# Fitting a minibinder to a tautomerase-like surface

A site that mixes greasy side chains, charged groups and glycine backbone poses an awkward chemical problem. Covering hydrocarbon is usually favorable, but each polar group that loses its water needs a new partner. Here that site belonged to a tautomerase cis-CaaD-like domain-containing protein from leotiomyceta, and the binder was a helical miniprotein of 79 residues.

Target sequence: MPLWLIFHPEGTFETPQDKQALTADITSLYTGGGLPPFYVVVQFITQPLSHIFVGGKNPSPDKPFIRFAVDHLAVHFGDDGARKLRVINRLDDLIKPHVADKGYDWEFHIDETPRELWKINGFIPPPHGSEAEKTWAKENKASEWAGKP

Starting binder: MEKRKREEIIQVLKDFADTLPEADKRQAQAFIFGAQEFYGDSLTDDPMLFQIEQLIELLGEHKEKLDKVYERAKEIIAR

Folding the sequences together gives this model.
């Protein structure tokens, strides 16, 4: 499960095409890593500008602020600072065409949730890189598998 | 899969990505980065070929080129 919660004001990401363009880039990143496509959840959460505060103030309508809350359950980076830096630099490059190039301010962070605290449709997800995970990716759905805890 | 073979397949994917229009290239480049950084602890041949199959689903209009990438990856793995 990569979960992307994208908090954005009205007037940004308004069209299905804008949403789909960012979602396609996000999905490609994780499927490249071998994750089933259905693991990738992207939710656009539209807010009135008056509900968004940065430094105690509403952002100007001319400079909308986009906030990405990303949570990784399926893949963790461990204690590898160089890998973390490469990942955040890549996410920056992935996001930038959809925000900075449109004149928006943006900020993201990546949380990591223990894999053991995760279920999909009542199933425990298999280990990353396992044969069961490849089956889930090929079928694009959760299913029963052997070797569960 | 040996690190050298994996890197060679990644280079094949990068060469493919360089042939694409900008939006498709971005998707392929994101995919390649995922293959480099989010690949599981398993270094078997199956994950890479499977990942290329998923790329074919994402970039279906480039299927002819991607089928060649898939066959090239199989050749590299088999050596």
């Amino acid at each position: 499960m990569p979960l992307w919660l994208i908090f954005h004001p009205e007037g940004t990401f308004e069209t299905p095409q804008d949403k789909q363009a960012l979602t396609a880039d996000i999905t490609s990143l994780y499927t490249g890593g071998g994750l089933p496509p259905f693991y990738v959840v992207v939710q656009f959460i539209t807010q009135p500008l008056s509900h968004i505060f940065v430094g105690g103030k509403n952002p100007s309508p001319d400079k909308p602020f986009i906030r990405f809350a990303v949570d990784h359950l399926a893949v963790h980076f461990g204690d590898d600072g160089a890998r973390k830096l490469r990942v955040i630099n890549r996410l920056d490059d992935l996001i930038k065409p959809h925000v900075a190039d449109k004149g928006y301010d943006w900020e993201f962070h990546i949380d990591e949730t223990p894999r053991e605290l995760w279920k999909i449709n009542g199933f425990i997800p298999p280990p990353h890189g396992s044969e069961a995970e490849k089956t889930w990716a090929k079928e694009n759905k959760a299913s029963e598998w052997a070797g569960k805890p | 899969m040996e690190k050298r073979k994996r890197e060679e397949i990644i280079q094949v994917l990068k060469d493919f990505a360089d042939t694409l229009p900008e939006a498709d290239k971005r998707q392929a480049q994101a995919f390649i980065f995922g293959a480099q950084e989010f690949y599981g602890d398993s270094l078997t041949d199956d994950p890479m070929l499977f990942q290329i199959e998923q790329l074919i689903e994402l970039l279906g209009e480039h299927k002819e080129k991607l089928d060649k990438v898939y066959e090239r990856a199989k050749e590299i793995i088999a050596r």

All structures and binding outcomes here were computed, not measured. A script made each candidate by swapping residues in the parent sequence, the best design so far, and swaps were carried forward only when the prediction improved.

## Helix 2 and the hydrophobic pocket

Checked in silico, F33I+F38W looked like a downgrade. On binder helix 2, Phe38 had sat in a pocket formed by target Leu29, Tyr30, Val75, Phe77 and Val87. Tryptophan reached further but lost a backbone hydrogen bond to target His128. Ile33 kept the old ring's contacts with target Leu29 and Arg90 while giving up Arg86 and Val87. Either swap could have been responsible.

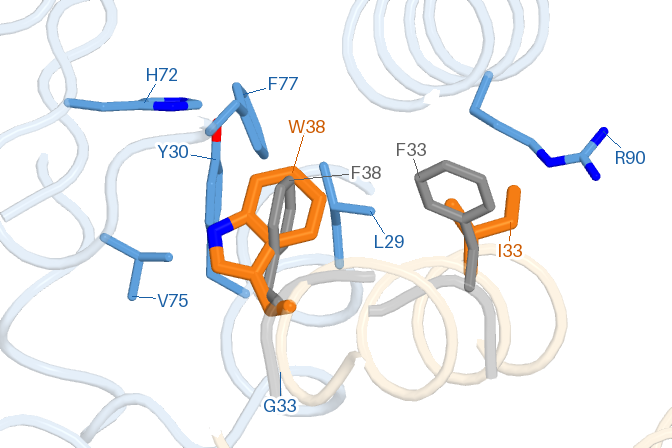
F38W and F33I near target Leu29, Tyr30, Phe77 and Arg90, with old side chains gray, new ones orange and target residues blue. Here and below, any dashes link polar atoms that lie close in one sampled model; the text follows the consensus of the predictions, so the two can differ.

For Q29F+A30G, predicted binding headed downward. Binder Gln29 had made a backbone hydrogen bond to target Arg90, and its neighbor Ala30 had rested against target Ser28 and Leu29. Both replacements only grazed those partners. Glycine's flexibility may also have weakened helix 2.

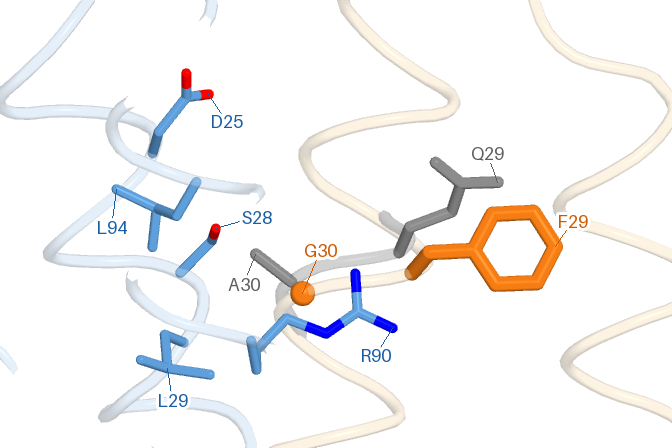
A30G and Q29F beside target Ser28, Leu29 and Arg90.

For modelled binding, F38V+F50L was detrimental. Binder Val38 met target Gly33 and made a backbone hydrogen bond to Arg83, but seemed too short to fill the pocket. On helix 3, Phe50 had touched target Ala137 and Lys138, whereas leucine touched Lys134 and Lys138. The salt bridge from binder Arg26 to target Asp25 also disappeared.

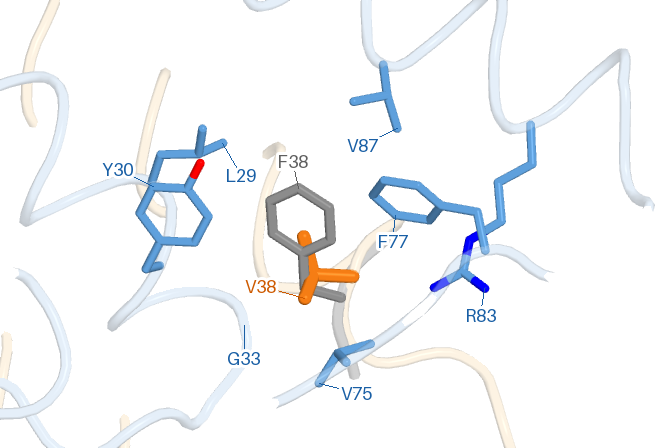
F38V among target Leu29, Tyr30, Gly33 and Phe77.

## Around target Asp25 and Lys134

In silico, Q27R+P47N looked like an upgrade, and it became the parent sequence. On binder helix 3, Pro47 had scarcely reached target Lys134, while asparagine's amide could accept a hydrogen bond from it. On helix 2, Arg27 sat more loosely against target Ala24 than glutamine had. The new bond was a plausible source of the gain, though neither swap was tried alone.

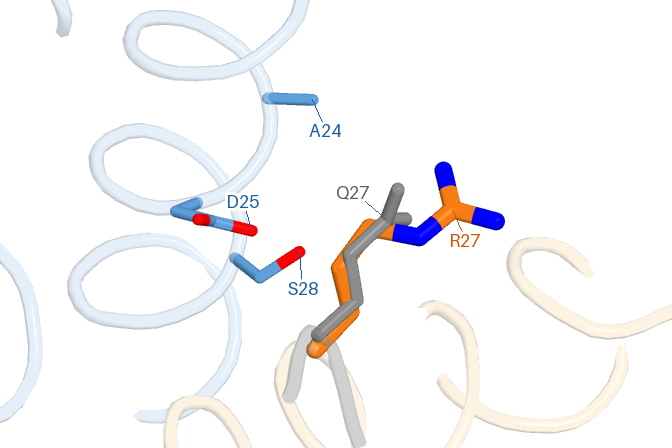
Q27R beside target Ala24, Asp25 and Ser28.

R26L+D46S sent predicted binding down. Binder Leu26 traded arginine's salt bridge with target Asp25 for contact with Pro97. There was compensation, as binder Arg27 picked up Asp25 and Ser46 on helix 3 bonded to target Lys134, but binder Phe38 slipped away from target Leu29. These mixed changes offered no single explanation.

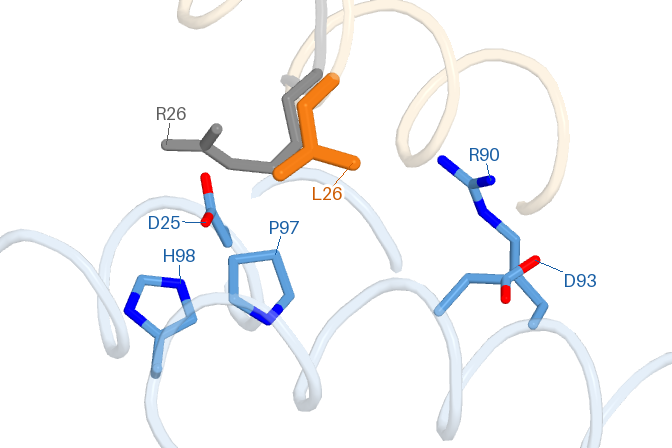
R26L near target Asp25 and Pro97.

## Along the target's glycine stretch

F31Y+N47M was strongly detrimental to predicted binding. On binder helix 2, Tyr31 lay against target Thr31 and Gly32, just as phenylalanine had. Met47 exchanged the hydrogen bond to target Lys134 for contact with Gly129. That lost bond or a poorly accommodated tyrosine hydroxyl may have contributed, but the contacts hardly explained so large a drop.

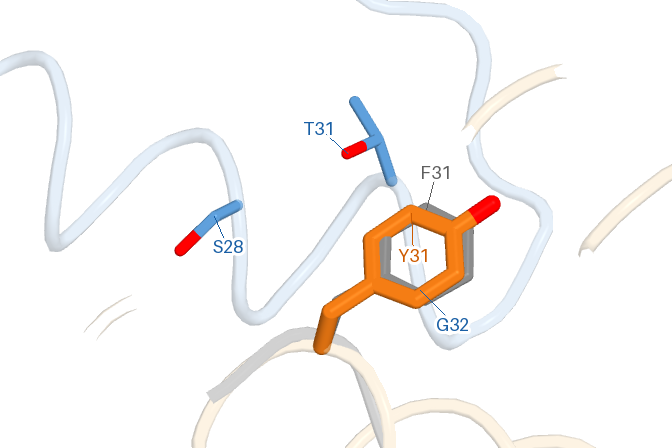
F31Y against target Ser28, Thr31 and Gly32.

Checked computationally, E37S+F50L looked like a major downgrade. Glu37 on binder helix 2 had formed a salt bridge with target Arg86 and a backbone hydrogen bond to Arg83. Short, neutral serine kept neither. Leu50 left target Lys134 and Ala137 for Lys138, and binder Asn47 lost its hydrogen bond, so both helices gave up polar contacts.

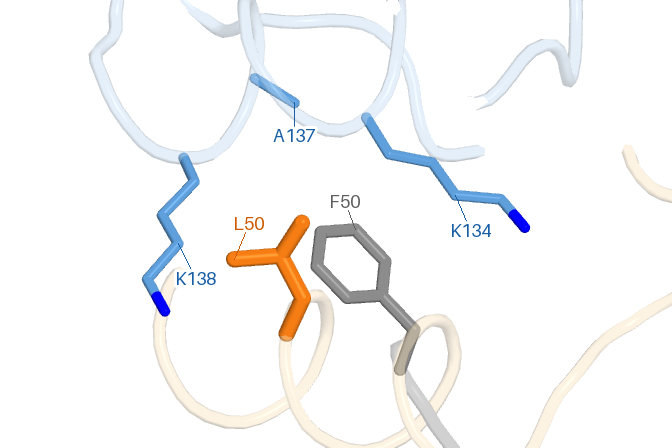
F50L near target Lys134, Ala137 and Lys138.

With G34R+A35V, the predicted direction was steeply downward. Binder Gly34 had sat close to target Leu29, Gly32 and Gly33, while Ala35 bonded backbone to backbone with that Gly32. The candidate could not be placed reliably on the target. Helix 2 probably approached too closely here to admit arginine, and branched valine tends to suit helices poorly.

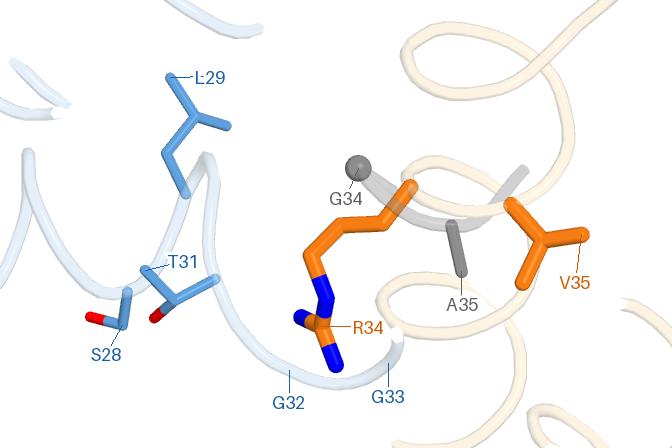
G34R and A35V by target Leu29, Gly32 and Gly33.

For computed binding, F31G+F38A was highly detrimental. Binder Gly31 made a backbone hydrogen bond to target Ser28 but no longer covered Thr31 and Gly32. Binder Ala38 kept only target Gly33, abandoning Leu29, Tyr30, Phe77 and His128. Removing both rings likely sacrificed much of the buried nonpolar surface.

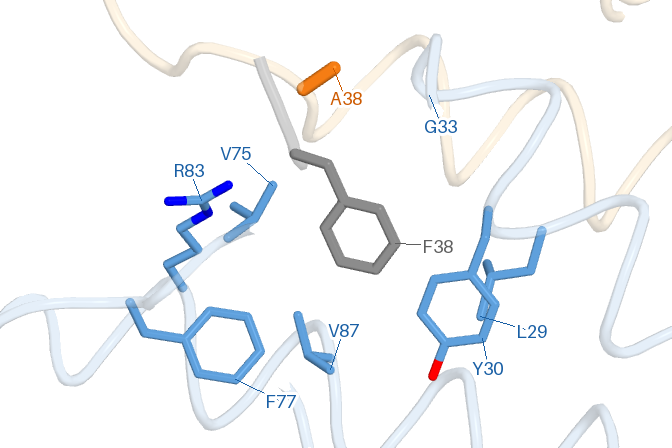
F38A among target Leu29, Tyr30, Gly33 and Phe77.

## Beside the target's arginines

In silico, F33S+A35L came out as an upgrade, and both swaps joined the parent sequence. Binder Ser33 kept contact with target Arg90 but released Leu29, Arg86 and Val87. Leu35 preserved the backbone bond to target Gly32. Meanwhile, binder Glu37 gained contact with target Val87 and a salt bridge to Arg90. Removing the ring may have made room for that pairing, although leucine's contribution could not be separated.

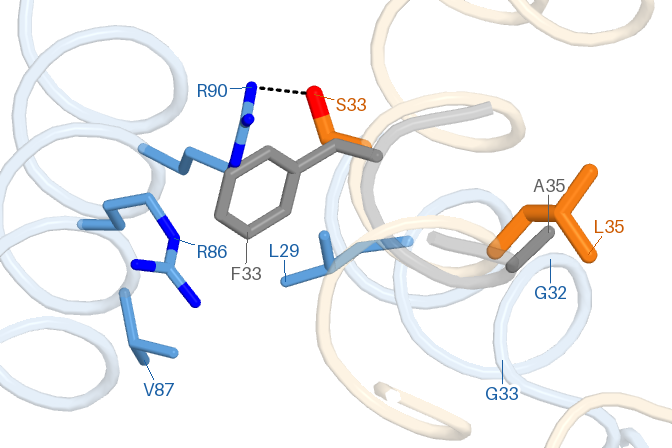
F33S and A35L near target Gly32, Arg86, Val87 and Arg90.

## The hydroxyls of target Ser28 and Thr31

E57R+L58E moved predicted binding upward and was carried forward. On binder helix 3, Leu58 had only brushed target Ser28, whereas glutamate hydrogen-bonded to both Ser28 and Thr31. Position 57 went from no stable contact to a glancing one with target Lys138. Carboxylates are good partners for hydroxyls, making Glu58 the likelier contributor.

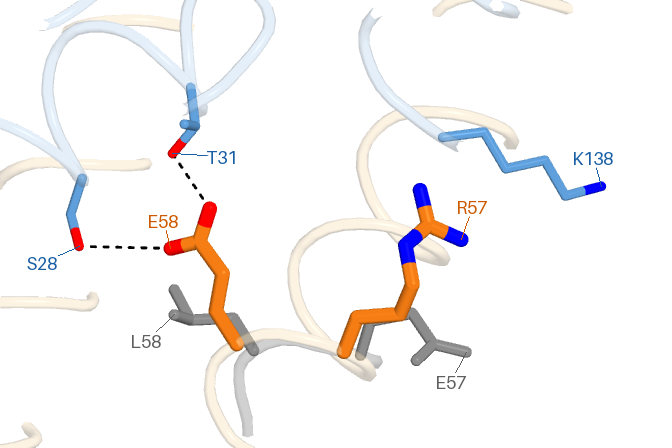
L58E and E57R with target Ser28, Thr31 and Lys138.

For predicted binding, Q54L+E58K was detrimental. Binder Lys58, whose charged amine cannot accept hydrogen bonds, lost the links to target Ser28 and Thr31. Nearby on helix 3, Gln54 had skimmed target Thr31, Pro37 and Ala137, and leucine found no lasting partner. The missing carboxylate seemed the larger loss.

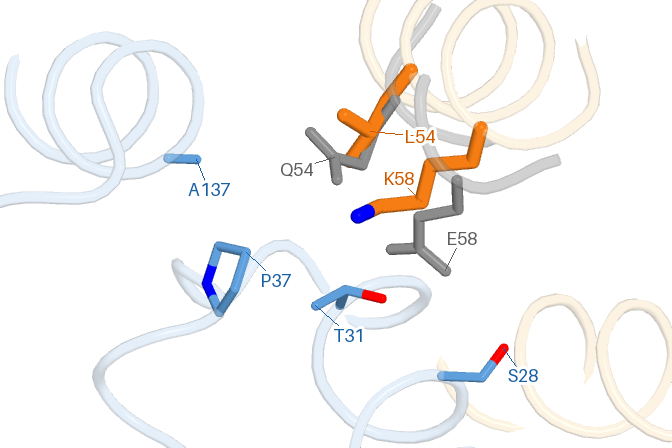
E58K and Q54L near target Ser28, Thr31, Pro37 and Ala137.

Once modelled, F31K+E58K looked like a severe downgrade. No dependable bound arrangement emerged. In the parent sequence, binder Phe31 had covered target Ser28, Thr31 and Gly32, beside the hydrogen bonds from Glu58. Since E58K had done less harm in the previous candidate, replacing the ring with a charge probably added to the damage.

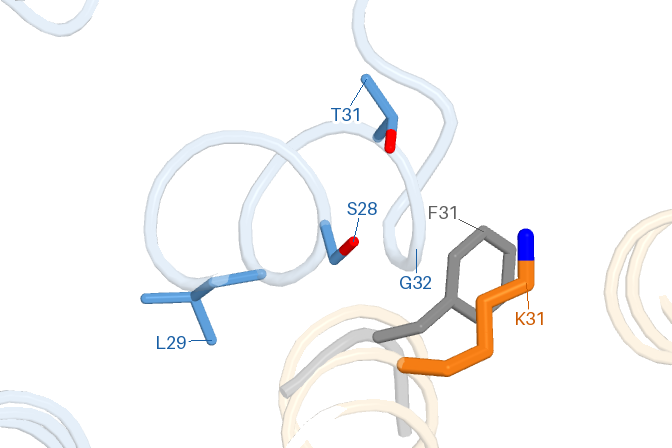
F31K beside target Ser28, Leu29, Thr31 and Gly32.

## The pocket and its rim

For S33N+F38R, expected binding fell sharply. Binder Ser33 had touched target Arg90, while Phe38 nestled among target Leu29, Tyr30, Gly33, His72, Val75 and Phe77. The new complex was too uncertain to read contacts from. Putting arginine's charge into a largely nonpolar pocket was the likeliest cost.

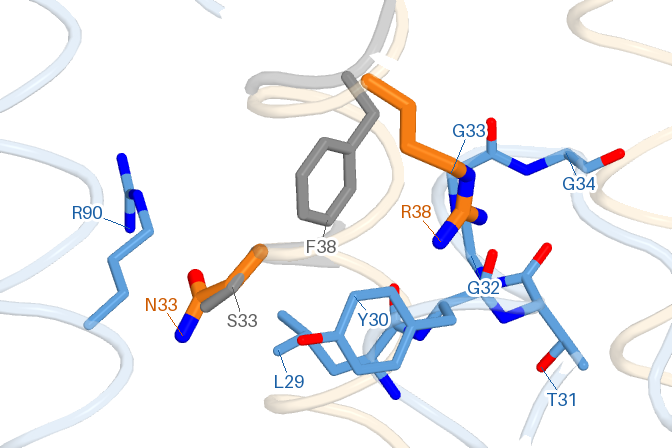
F38R and S33N laid onto the parent's pose, near target Leu29, Tyr30 and Arg90.

F38Y+E58Q was detrimental to modelled binding. Binder Tyr38 stayed in the pocket but lost target Leu29, His72 and the backbone bond to His128. Gln58 held on to target Thr31 but not Ser28. A new bond from binder Arg57 to the backbone of target Lys138 apparently did not offset these chemically modest swaps.

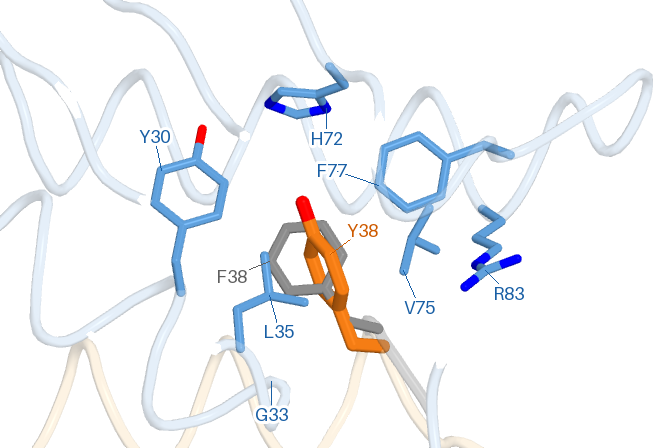
F38Y among target Tyr30, His72, Val75 and Phe77.

Checked in silico, E37K+F38Y looked like a large downgrade. The binder had no trustworthy placement. Its Glu37 had paired with target Arg86 and Arg90, so lysine would have brought like charges together. F38Y had still docked in the previous candidate, which pointed to the charge reversal as the main problem.

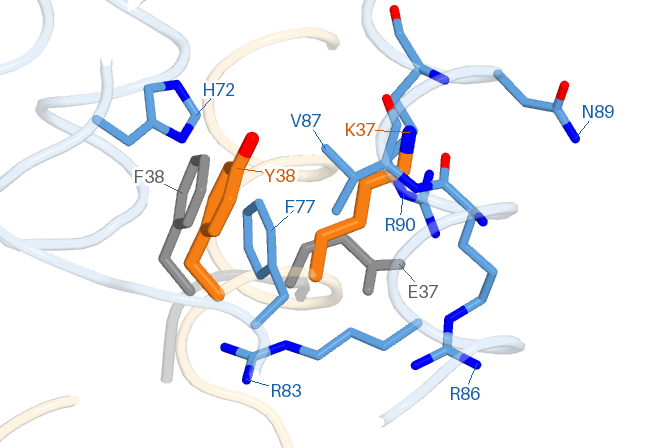
F38Y and E37K laid onto the parent's pose, near target Phe77, Arg86 and Arg90.

## Across the target helix and its flanks

R26H+F31E drove predicted binding far down. The swaps removed the binder arginine that paired with target Asp25 and the ring that covered target Ser28, Thr31 and Gly32. No convincing complex remained. Glutamate would presumably have been costly to bury there, though histidine may have shared the blame.

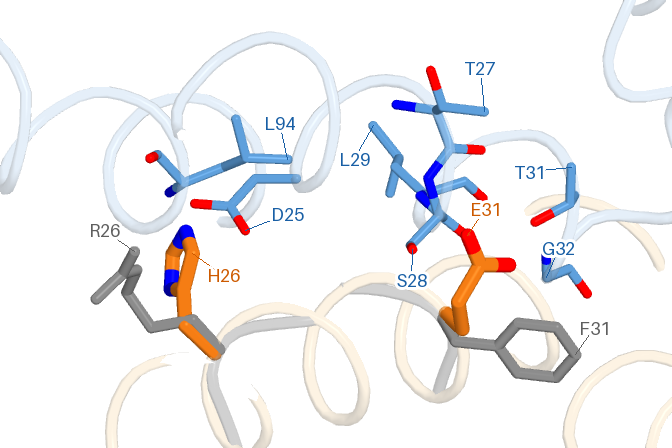
F31E and R26H laid onto the parent's pose, near target Asp25, Ser28 and Gly32.

For computed binding, Y39K+Q51E was severely detrimental. Tyr39 on binder helix 2 had leaned on target Gly33, Gly34 and His128, while Gln51 on helix 3 bonded to the backbone of target Thr31 and Gly32. The candidate's position was unresolved. Plausibly, lysine lacked the necessary flat surface, and glutamate could not donate hydrogen bonds to backbone carbonyls.

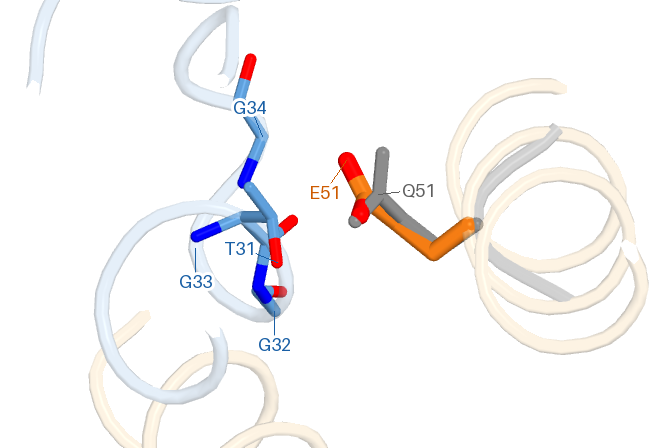
Q51E laid onto the parent's pose, beside target Thr31 through Gly34.

In silico, S33F+Q54M looked like a wash, so the parent sequence stayed. Binder Phe33 regained target Leu29, Arg86 and Val87, and Met54 settled against target Pro37 and Ala137. However, binder Gln36 lost its hydrogen bond to target Arg90, and Glu37 lost target Val87. Gains and losses may have cancelled. Glu37 kept its salt bridges, suggesting that they did not require a small residue at position 33.

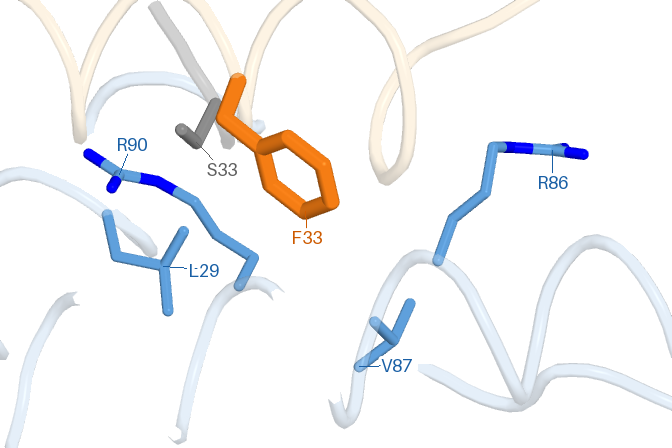
S33F near target Leu29, Arg86, Val87 and Arg90.

## The interface as a whole

The best design combined Q27R+P47N, F33S+A35L and E57R+L58E. It was predicted to bind far better than the starting design, with a confidently modelled interface.

Final binder: MEKRKREEIIQVLKDFADTLPEADKRRAQAFISGLQEFYGDSLTDDNMLFQIEQLIRELGEHKEKLDKVYERAKEIIAR

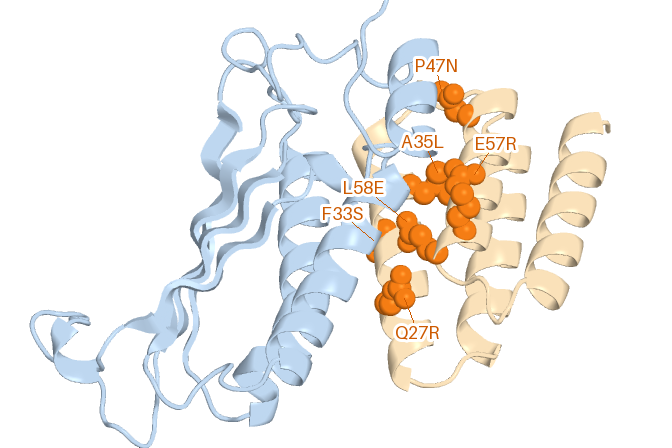
The final complex, with the target pale blue, the binder pale orange and side chains that differ from the start as orange spheres.

The predictions favored aromatic anchors on binder helix 2: Phe38 in the pocket around target Leu29, Tyr30, Val75 and Phe77, with Phe31 and Tyr39 along the glycine stretch. Every candidate that replaced Phe38 fared worse, even with another aromatic ring. Small Gly34 appeared to let the helix approach closely enough for Leu35 to bond to the target backbone.

Around that core, they favored matched polar partners. Binder Glu37 faced target Arg86 and Arg90, and binder Arg26 faced target Asp25. On helix 3, Asn47 bonded to target Lys134, Gln51 to the target backbone, and Glu58 to target Ser28 and Thr31, while Phe50 covered target Lys134 and Ala137. Position 33 seemed more forgiving, with serine and phenylalanine both appearing in leading designs.

Because swaps came in pairs, these individual roles remained inferences. The clearest things to avoid, on the predictions, were shrinking or charging the aromatic anchors, crowding the glycine stretch, and removing or reversing the negative charges at binder positions 37 and 58.